User: The target is an archaeal thioredoxin-dependent peroxiredoxin.

Target sequence: MVLLKIGDKAPEFKLKDKEGKVHSLSKSKYKVVYFYPKDNTPGCTIEAKEFTSDLKEFEKLNIQVIGISGGDEKTKTKFCDKHNLKILLLSDIDFSVSKKYGVYGKRKFMGIEYLGISRITYVLDKSNKVIQVYDKVNPKNHSKEVLYFIQTL

Starting minibinder sequence: NEEEEEKEEKKLRRFFRNFIKNLDELAKKYGLKTFSDYFILFIDAVERIFPNLSERVKRLFRRLLRELEEELEKRGIKEDGNPKDFYKFF

A model of the two together, with the target as the first chain:
Amino acid sequence: MVLLKIGDKAPEFKLKDKEGKVHSLSKSKYKVVYFYPKDNTPGCTIEAKEFTSDLKEFEKLNIQVIGISGGDEKTKTKFCDKHNLKILLLSDIDFSVSKKYGVYGKRKFMGIEYLGISRITYVLDKSNKVIQVYDKVNPKNHSKEVLYFIQTL
Amino acid sequence: NEEEEEKEEKKLRRFFRNFIKNLDELAKKYGLKTFSDYFILFIDAVERIFPNLSERVKRLFRRLLRELEEELEKRGIKEDGNPKDFYKFF
Repeated sequence: MVLLKIGDKAPEFKLKDKEGKVHSLSKSKYKVVYFYPKDNTPGCTIEAKEFTSDLKEFEKLNIQVIGISGGDEKTKTKFCDKHNLKILLLSDIDFSVSKKYGVYGKRKFMGIEYLGISRITYVLDKSNKVIQVYDKVNPKNHSKEVLYFIQTL
Repeated sequence: NEEEEEKEEKKLRRFFRNFIKNLDELAKKYGLKTFSDYFILFIDAVERIFPNLSERVKRLFRRLLRELEEELEKRGIKEDGNPKDFYKFF
């Protein structure tokens, strides 16, 4: 599994939100594309809630924020409704997009192998070129970490 | 199915031992400072590694969360909320 690196062109995608509407990378000045392992876990919940809390600041800076995981639309609906999440969460049910972004595969943690999505965040510019990669994400304060980085650009 | 559950229990116990053994390294790597930081990392990892937990394995998981709480307390890690709130995720 090989992460995208700074300077790479991010793969295009078409993925459904909780209502079945198809979304892609926008023409926004910047895009934050974050991958999370599983809906409705503590870390994924905190991460999504903090991005929701900062959503107005991202919008003021013309930044699209997208979260991607393997859960289907029904799972995403329950997750969003339970926690009042307002950011765009997309379903990568077959993990094809996650594989293209290099964030899905066999990994090892504390001597245990697992298969799934790693918690990785990419920041993209207007042309969808990778300008930042976060590969050791603590979900607490991550939204502000990303926002601060973009504010320095 | 009984044999599968026993294998999952062994795997979860091994993961927990490794997690405890490496707490200092994990704290540096992920910037862990408070109870919630450690709980989030542990629970998210278990849910990632064990996508379908049987009731038998869930009971072990709950016991290990209490053990984690005790270990963090012994190390003087700062509490930043109610650790029991994390038991709601399983």

Nothing here is measured in a lab; the structures and outcomes are all computed predictions.

Say we mutate the binder's glutamate 47 to serine. Gain, loss, or no real change in binding?

Model: A predicted loss. Glu47, on helix 2, rests against the target's Thr41, and with serine the binder has no reliable placement. Serine may be too short to maintain that contact. The starting design remains the template, the design each new mutation is made on.

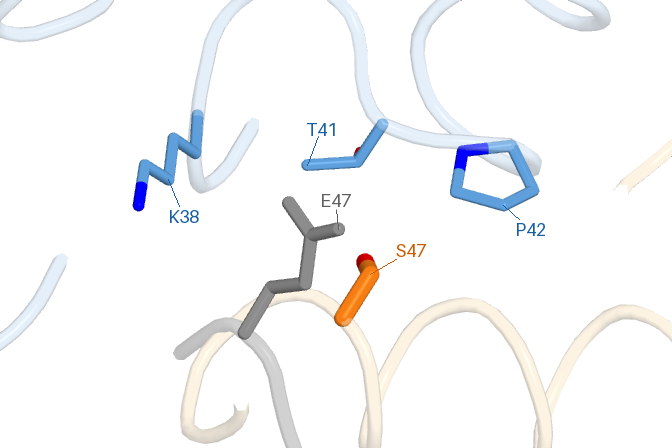
Glutamate 47 to serine, with the old side chain gray, the new one orange, and target Lys38, Thr41 and Pro42 blue. The close-ups each come from a single predicted structure, whose polar contacts are dashed; the description keeps to bonds found in a majority of the models.

User: What does aspartate 44 to alanine do to affinity?

Model: It reduces predicted affinity. On helix 2, Asp44 hydrogen-bonds to the target's Thr41 and Gly43 backbone and forms a salt bridge with its Arg119. Alanine's methyl group can do none of this, which probably explains why the candidate's pose is uncertain.

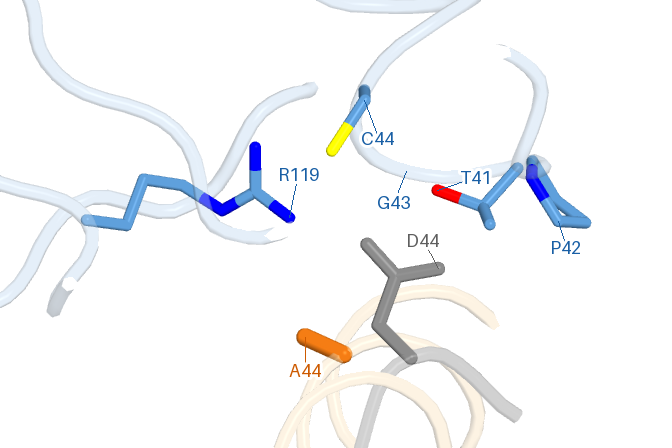
Aspartate 44 to alanine, with target Thr41, Gly43 and Arg119.

User: Is phenylalanine 86 to tyrosine a gain-of-affinity mutation?

Model: Yes, predicted affinity improves, and this candidate becomes the template. Either ring reaches from helix 4 to the target's Pro42. The added hydroxyl shows no new target partner, so the contacts don't explain the gain.

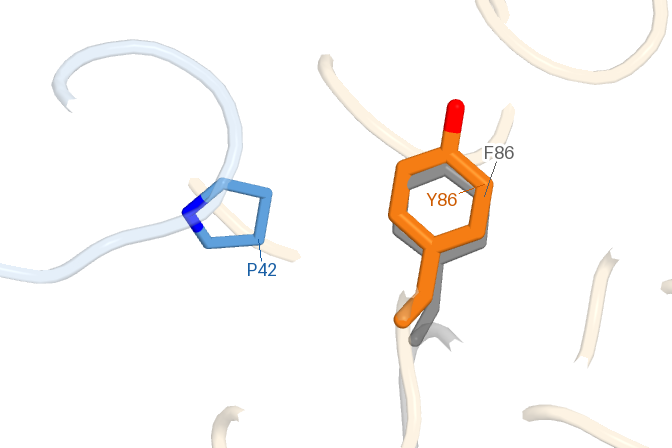
Phenylalanine 86 to tyrosine, with target Pro42.

User: Does phenylalanine 89 to tyrosine improve complementarity at the interface?

Model: No, modelled binding worsens sharply. Phe89, also on helix 4, lies against the target's Thr41, Pro42 and Thr45. Tyrosine holds no consistent contact, and binder Ile40 loses touch with target Lys140. The site may lack room or a partner for the hydroxyl.

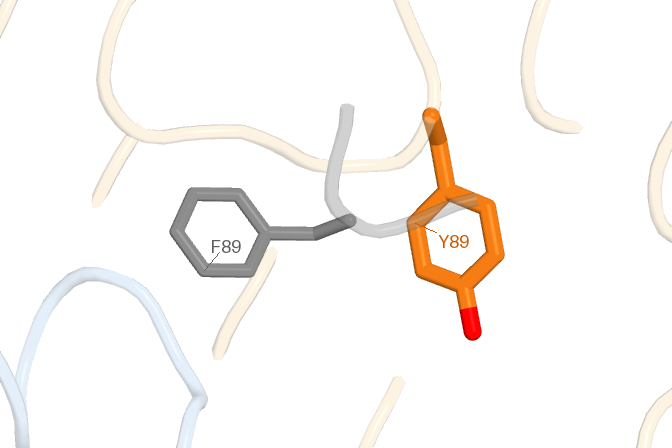
Phenylalanine 89 to tyrosine, with the template overlaid on the candidate's pose.

User: Would a candidate changing tyrosine 30 to leucine outcompete the template?

Model: No, it is predicted to lose by a wide margin. Tyr30, on helix 1, touches the target's Phe109, and with leucine no dependable pose emerges. The smaller, branched side chain may be a poor substitute for a flat ring here.

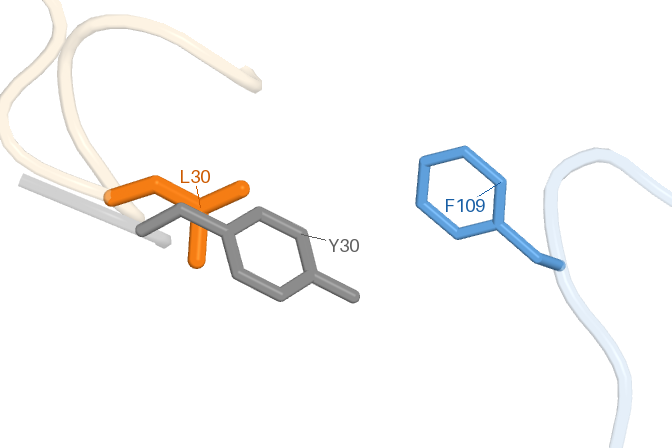
Tyrosine 30 to leucine, with target Phe109.

User: Tell me plainly whether leucine 41 to tyrosine helps or harms binding.

Model: It greatly harms predicted binding. Leu41 meets the target's Phe109 from helix 2, whereas the tyrosine candidate cannot be placed with confidence. A larger ring with a polar tip probably fits this hydrophobic spot badly.

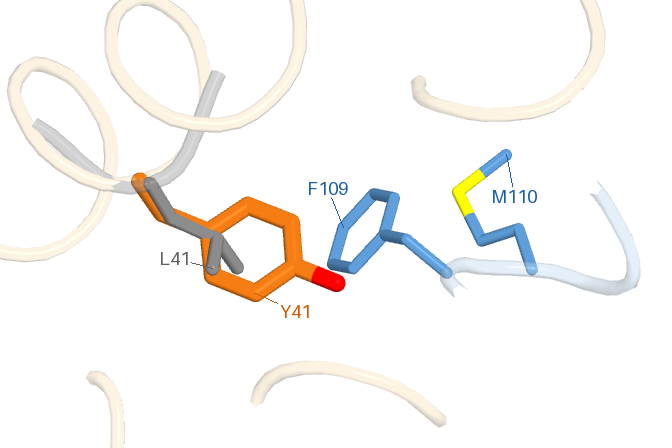
Leucine 41 to tyrosine, overlaid on the template's pose, with target Phe109 and Met110.

User: Say we change leucine 41 to aspartate instead. Gain, loss, or no real change?

Model: A large predicted loss, again with an uncertain pose. Aspartate removes the hydrophobic surface facing target Phe109 and likely puts a charge where it is costly to bury.

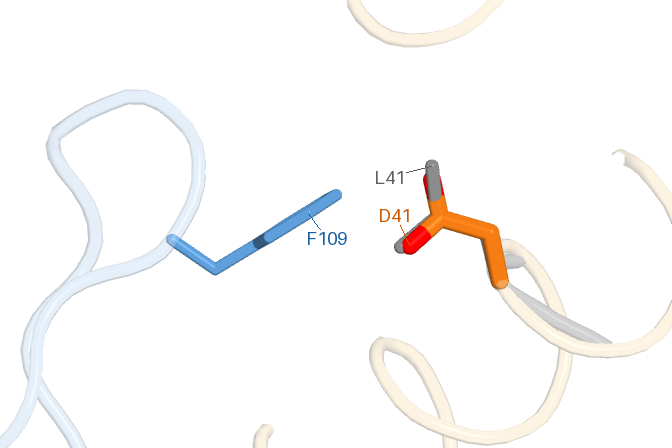
Leucine 41 to aspartate, overlaid on the template's pose, with target Phe109.

User: What does isoleucine 40 to serine do to affinity?

Model: It is expected to reduce it severely. Ile40, on helix 2, nestles against the target's Ile46 and Lys140, while the serine candidate finds no convincing placement. Small, polar serine presumably leaves that space unfilled.

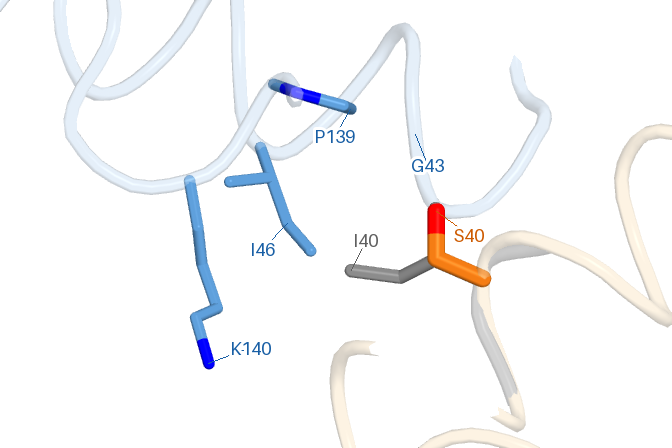
Isoleucine 40 to serine, overlaid on the template's pose, with target Ile46, Pro139 and Lys140.

User: Does leucine 41 to valine bring a gain in affinity?

Model: No, computed affinity falls, though less than with tyrosine or aspartate. Valine still touches target Phe109, but it is shorter and less favorable in a helix. Together, these candidates suggest that the position needs both leucine's hydrophobicity and its shape.

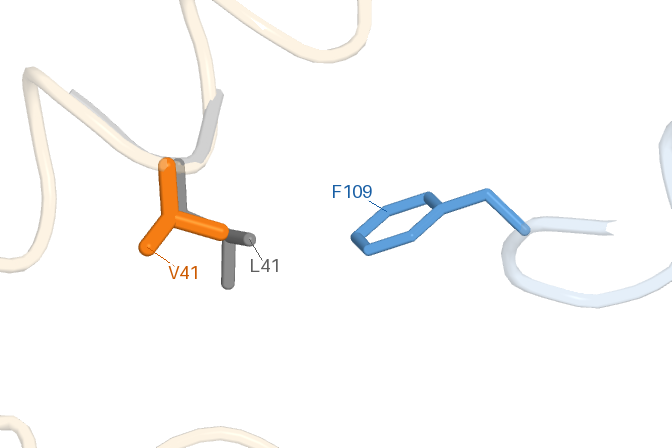
Leucine 41 to valine, with target Phe109.

User: Does leucine 26 to phenylalanine make the interface more complementary?

Model: No, predicted binding worsens. Leu26, on helix 1, contacts the target's Phe109 and Met110. Phenylalanine keeps only Met110, and binder Phe19 also parts from Phe109, so the extra bulk seems to disturb the hydrophobic cluster.

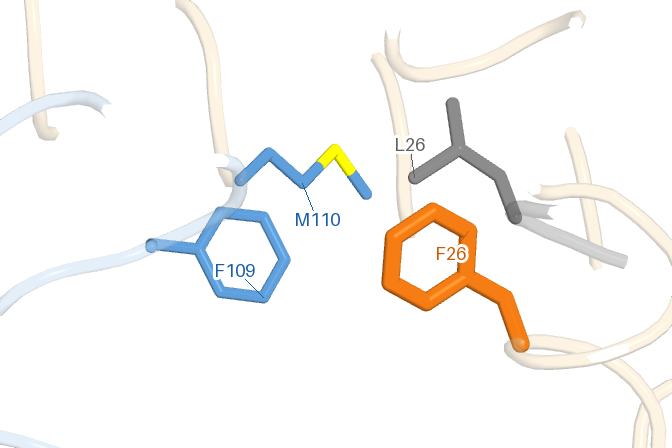
Leucine 26 to phenylalanine, with target Phe109 and Met110.

User: Would changing aspartate 37 to arginine let the binder outcompete the template?

Model: No, it would be expected to lose. Asp37, on helix 2, hydrogen-bonds to target Asn138 and pairs with the charge of target Lys140. Arginine only grazes Asn138, and Lys140 also loses its hydrogen bond with binder Ser36 and its salt bridge with binder Asp80. Reversing the charge probably spoils the acidic site that holds this lysine.

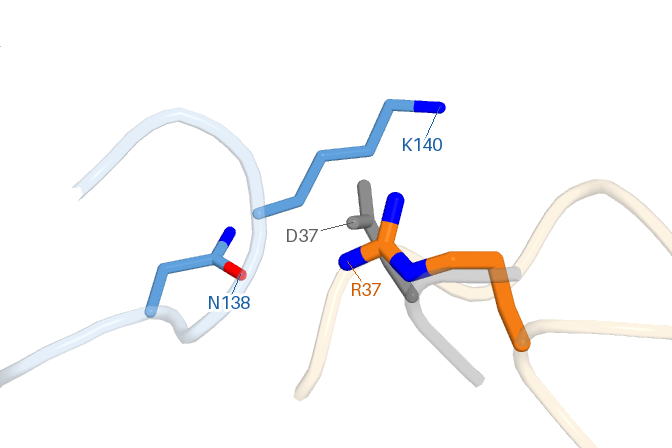
Aspartate 37 to arginine, with target Asn138 and Lys140.

User: Plainly, does arginine 48 to glutamine help or harm?

Model: It helps predicted binding greatly, making this the new template. Arg48, on helix 2, lies against the target's Pro37 and Tyr114 and hydrogen-bonds to the latter, but sits near the positive charge of target Arg119. Neutral glutamine keeps the Pro37 contact and the Tyr114 bond and adds a hydrogen bond to target Arg107. Relief of repulsion, with polar bonding preserved, is a likely reason for the gain. Elsewhere, binder Glu47 gains a backbone hydrogen bond with target Lys38, while binder Phe19 and Tyr30 lose contact with target Phe109.

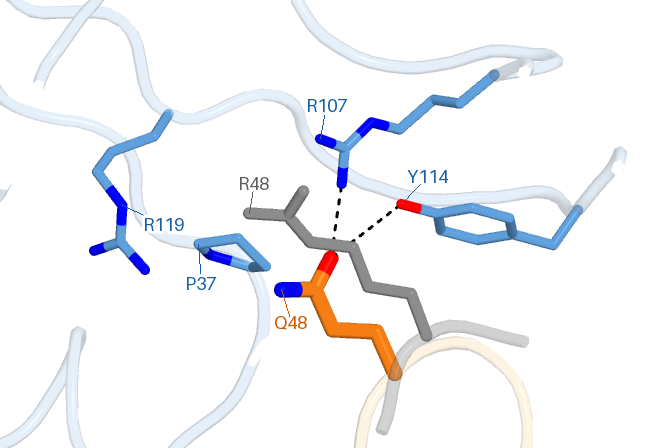
Arginine 48 to glutamine, with target Pro37, Arg107, Tyr114 and Arg119.

User: Suppose we mutate glutamate 47 to glutamine. Gain, loss, or no real change?

Model: No real change is predicted, so the template stays. Both residues touch target Thr41 and make the backbone hydrogen bond with target Lys38, suggesting that the negative charge is dispensable.

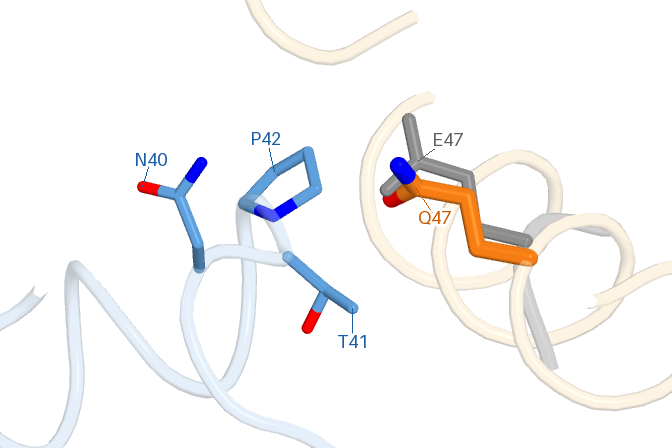
Glutamate 47 to glutamine, with target Asn40, Thr41 and Pro42.

User: How does alanine 45 to glutamate affect affinity?

Model: It lowers predicted affinity. Ala45, on helix 2, touches target Phe109. Glutamate keeps that contact and adds a salt bridge to target Arg107 and a hydrogen bond to target Tyr114. Binder Tyr30 also regains Phe109, and binder Glu47 forms a salt bridge with target Lys38. However, binder Gln48 loses its hydrogen bonds to Arg107 and Tyr114, so the glutamate may be displacing more useful interactions.

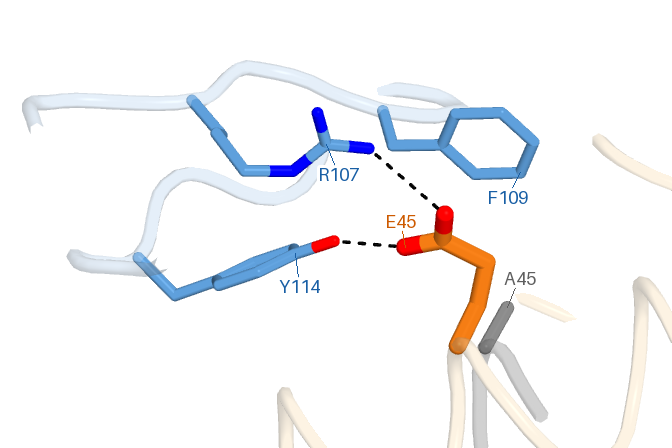
Alanine 45 to glutamate, with target Arg107, Phe109 and Tyr114.

User: Is glutamate 47 to methionine a gain-of-affinity mutation?

Model: Yes, modelled affinity improves, and Met47 joins the template. The contact with target Thr41 and the backbone bond with target Lys38 persist, and binder Ile40 now reaches target Pro42. Given the serine and glutamine results, length seems to matter here, and a nonpolar chain may sit more comfortably against Thr41.

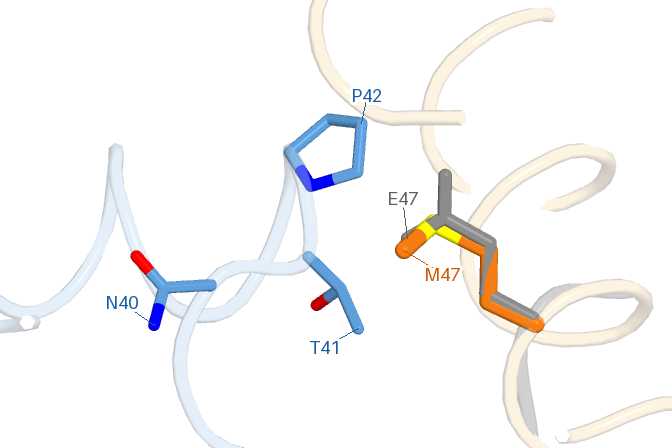
Glutamate 47 to methionine, with target Asn40, Thr41 and Pro42.

User: On this template, does alanine 45 to glutamate improve complementarity?

Model: No, predicted binding is about unchanged, so alanine stays. Glutamate again keeps the target's Phe109 and bonds to its Arg107 and Tyr114, and binder Tyr30 regains Phe109. This time binder Gln48 gives up no hydrogen bonds, which may be why the penalty disappears.

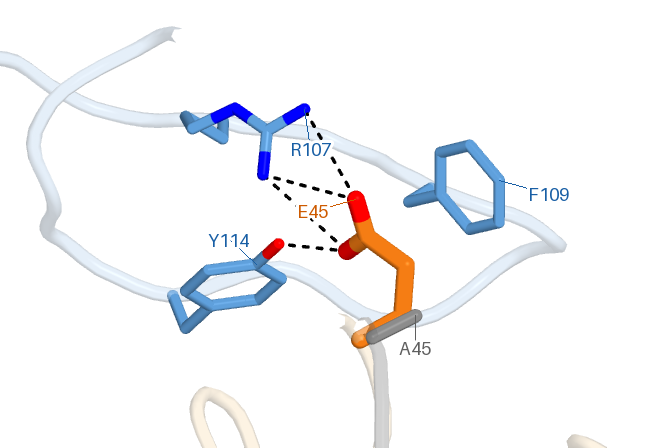
Alanine 45 to glutamate, beside target Arg107, Phe109 and Tyr114.

User: Would a candidate changing phenylalanine 15 to isoleucine outcompete the template?

Model: Plausibly not; they are predicted to be evenly matched, and Phe15 is kept. Either residue reaches from helix 1 to the target's Phe109, Met110 and Ile112. Binder Ile49 gains contact with Phe109 as binder Leu26 loses it, so the cluster appears to adjust around another hydrophobic side chain.

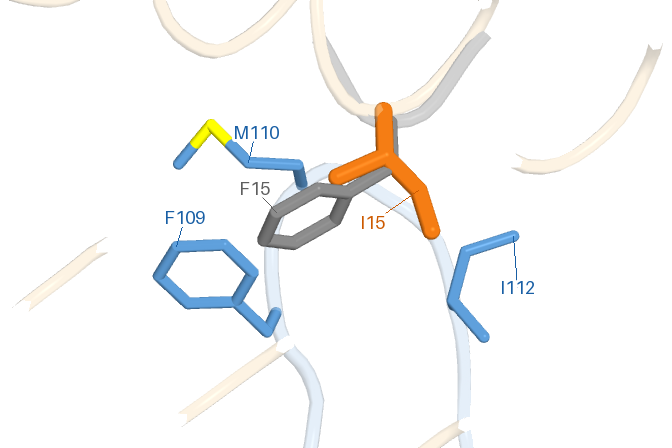
Phenylalanine 15 to isoleucine, with target Phe109, Met110 and Ile112.

User: Which design comes out best, and what does this target want from a binder?

Model: The best combines phenylalanine 86 to tyrosine, arginine 48 to glutamine and glutamate 47 to methionine. It is predicted to bind far better than the starting design, with a confidently modelled interface.

Final sequence: NEEEEEKEEKKLRRFFRNFIKNLDELAKKYGLKTFSDYFILFIDAVMQIFPNLSERVKRLFRRLLRELEEELEKRGIKEDGNPKDYYKFF

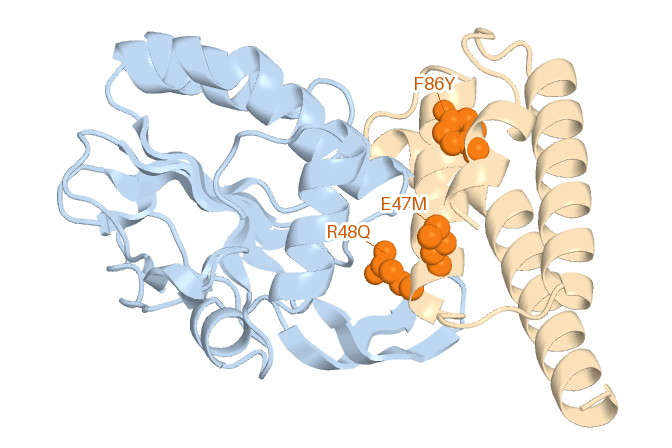
The final complex, with the target pale blue, the binder pale orange, and the mutated side chains Met47, Gln48 and Tyr86 as orange spheres.

The predictions favor closely fitted hydrophobic side chains around the target's Phe109 and Met110: leucine at binder positions 26 and 41, and phenylalanine or isoleucine at 15. Tyrosine is preferred to leucine at 30, although in the final design it touches target Lys136 rather than Phe109. Around the target's Thr41 and Pro42, they favor the binder's Ile40, a long nonpolar Met47, Tyr86 and Phe89.

Among polar contacts, they favor binder Asp37 facing target Lys140, binder Asp44 facing target Arg119, and a neutral hydrogen-bonding glutamine at 48 beside target Arg107. Alanine suffices at 45, where glutamate's extra bonds bring no predicted gain.

The predictions argue against positive charge at binder positions 37 and 48, cutting back the side chains at 40, 44 and 47, added bulk at 26 and 41, a shorter or charged residue at 41, and a hydroxyl on the ring at 89.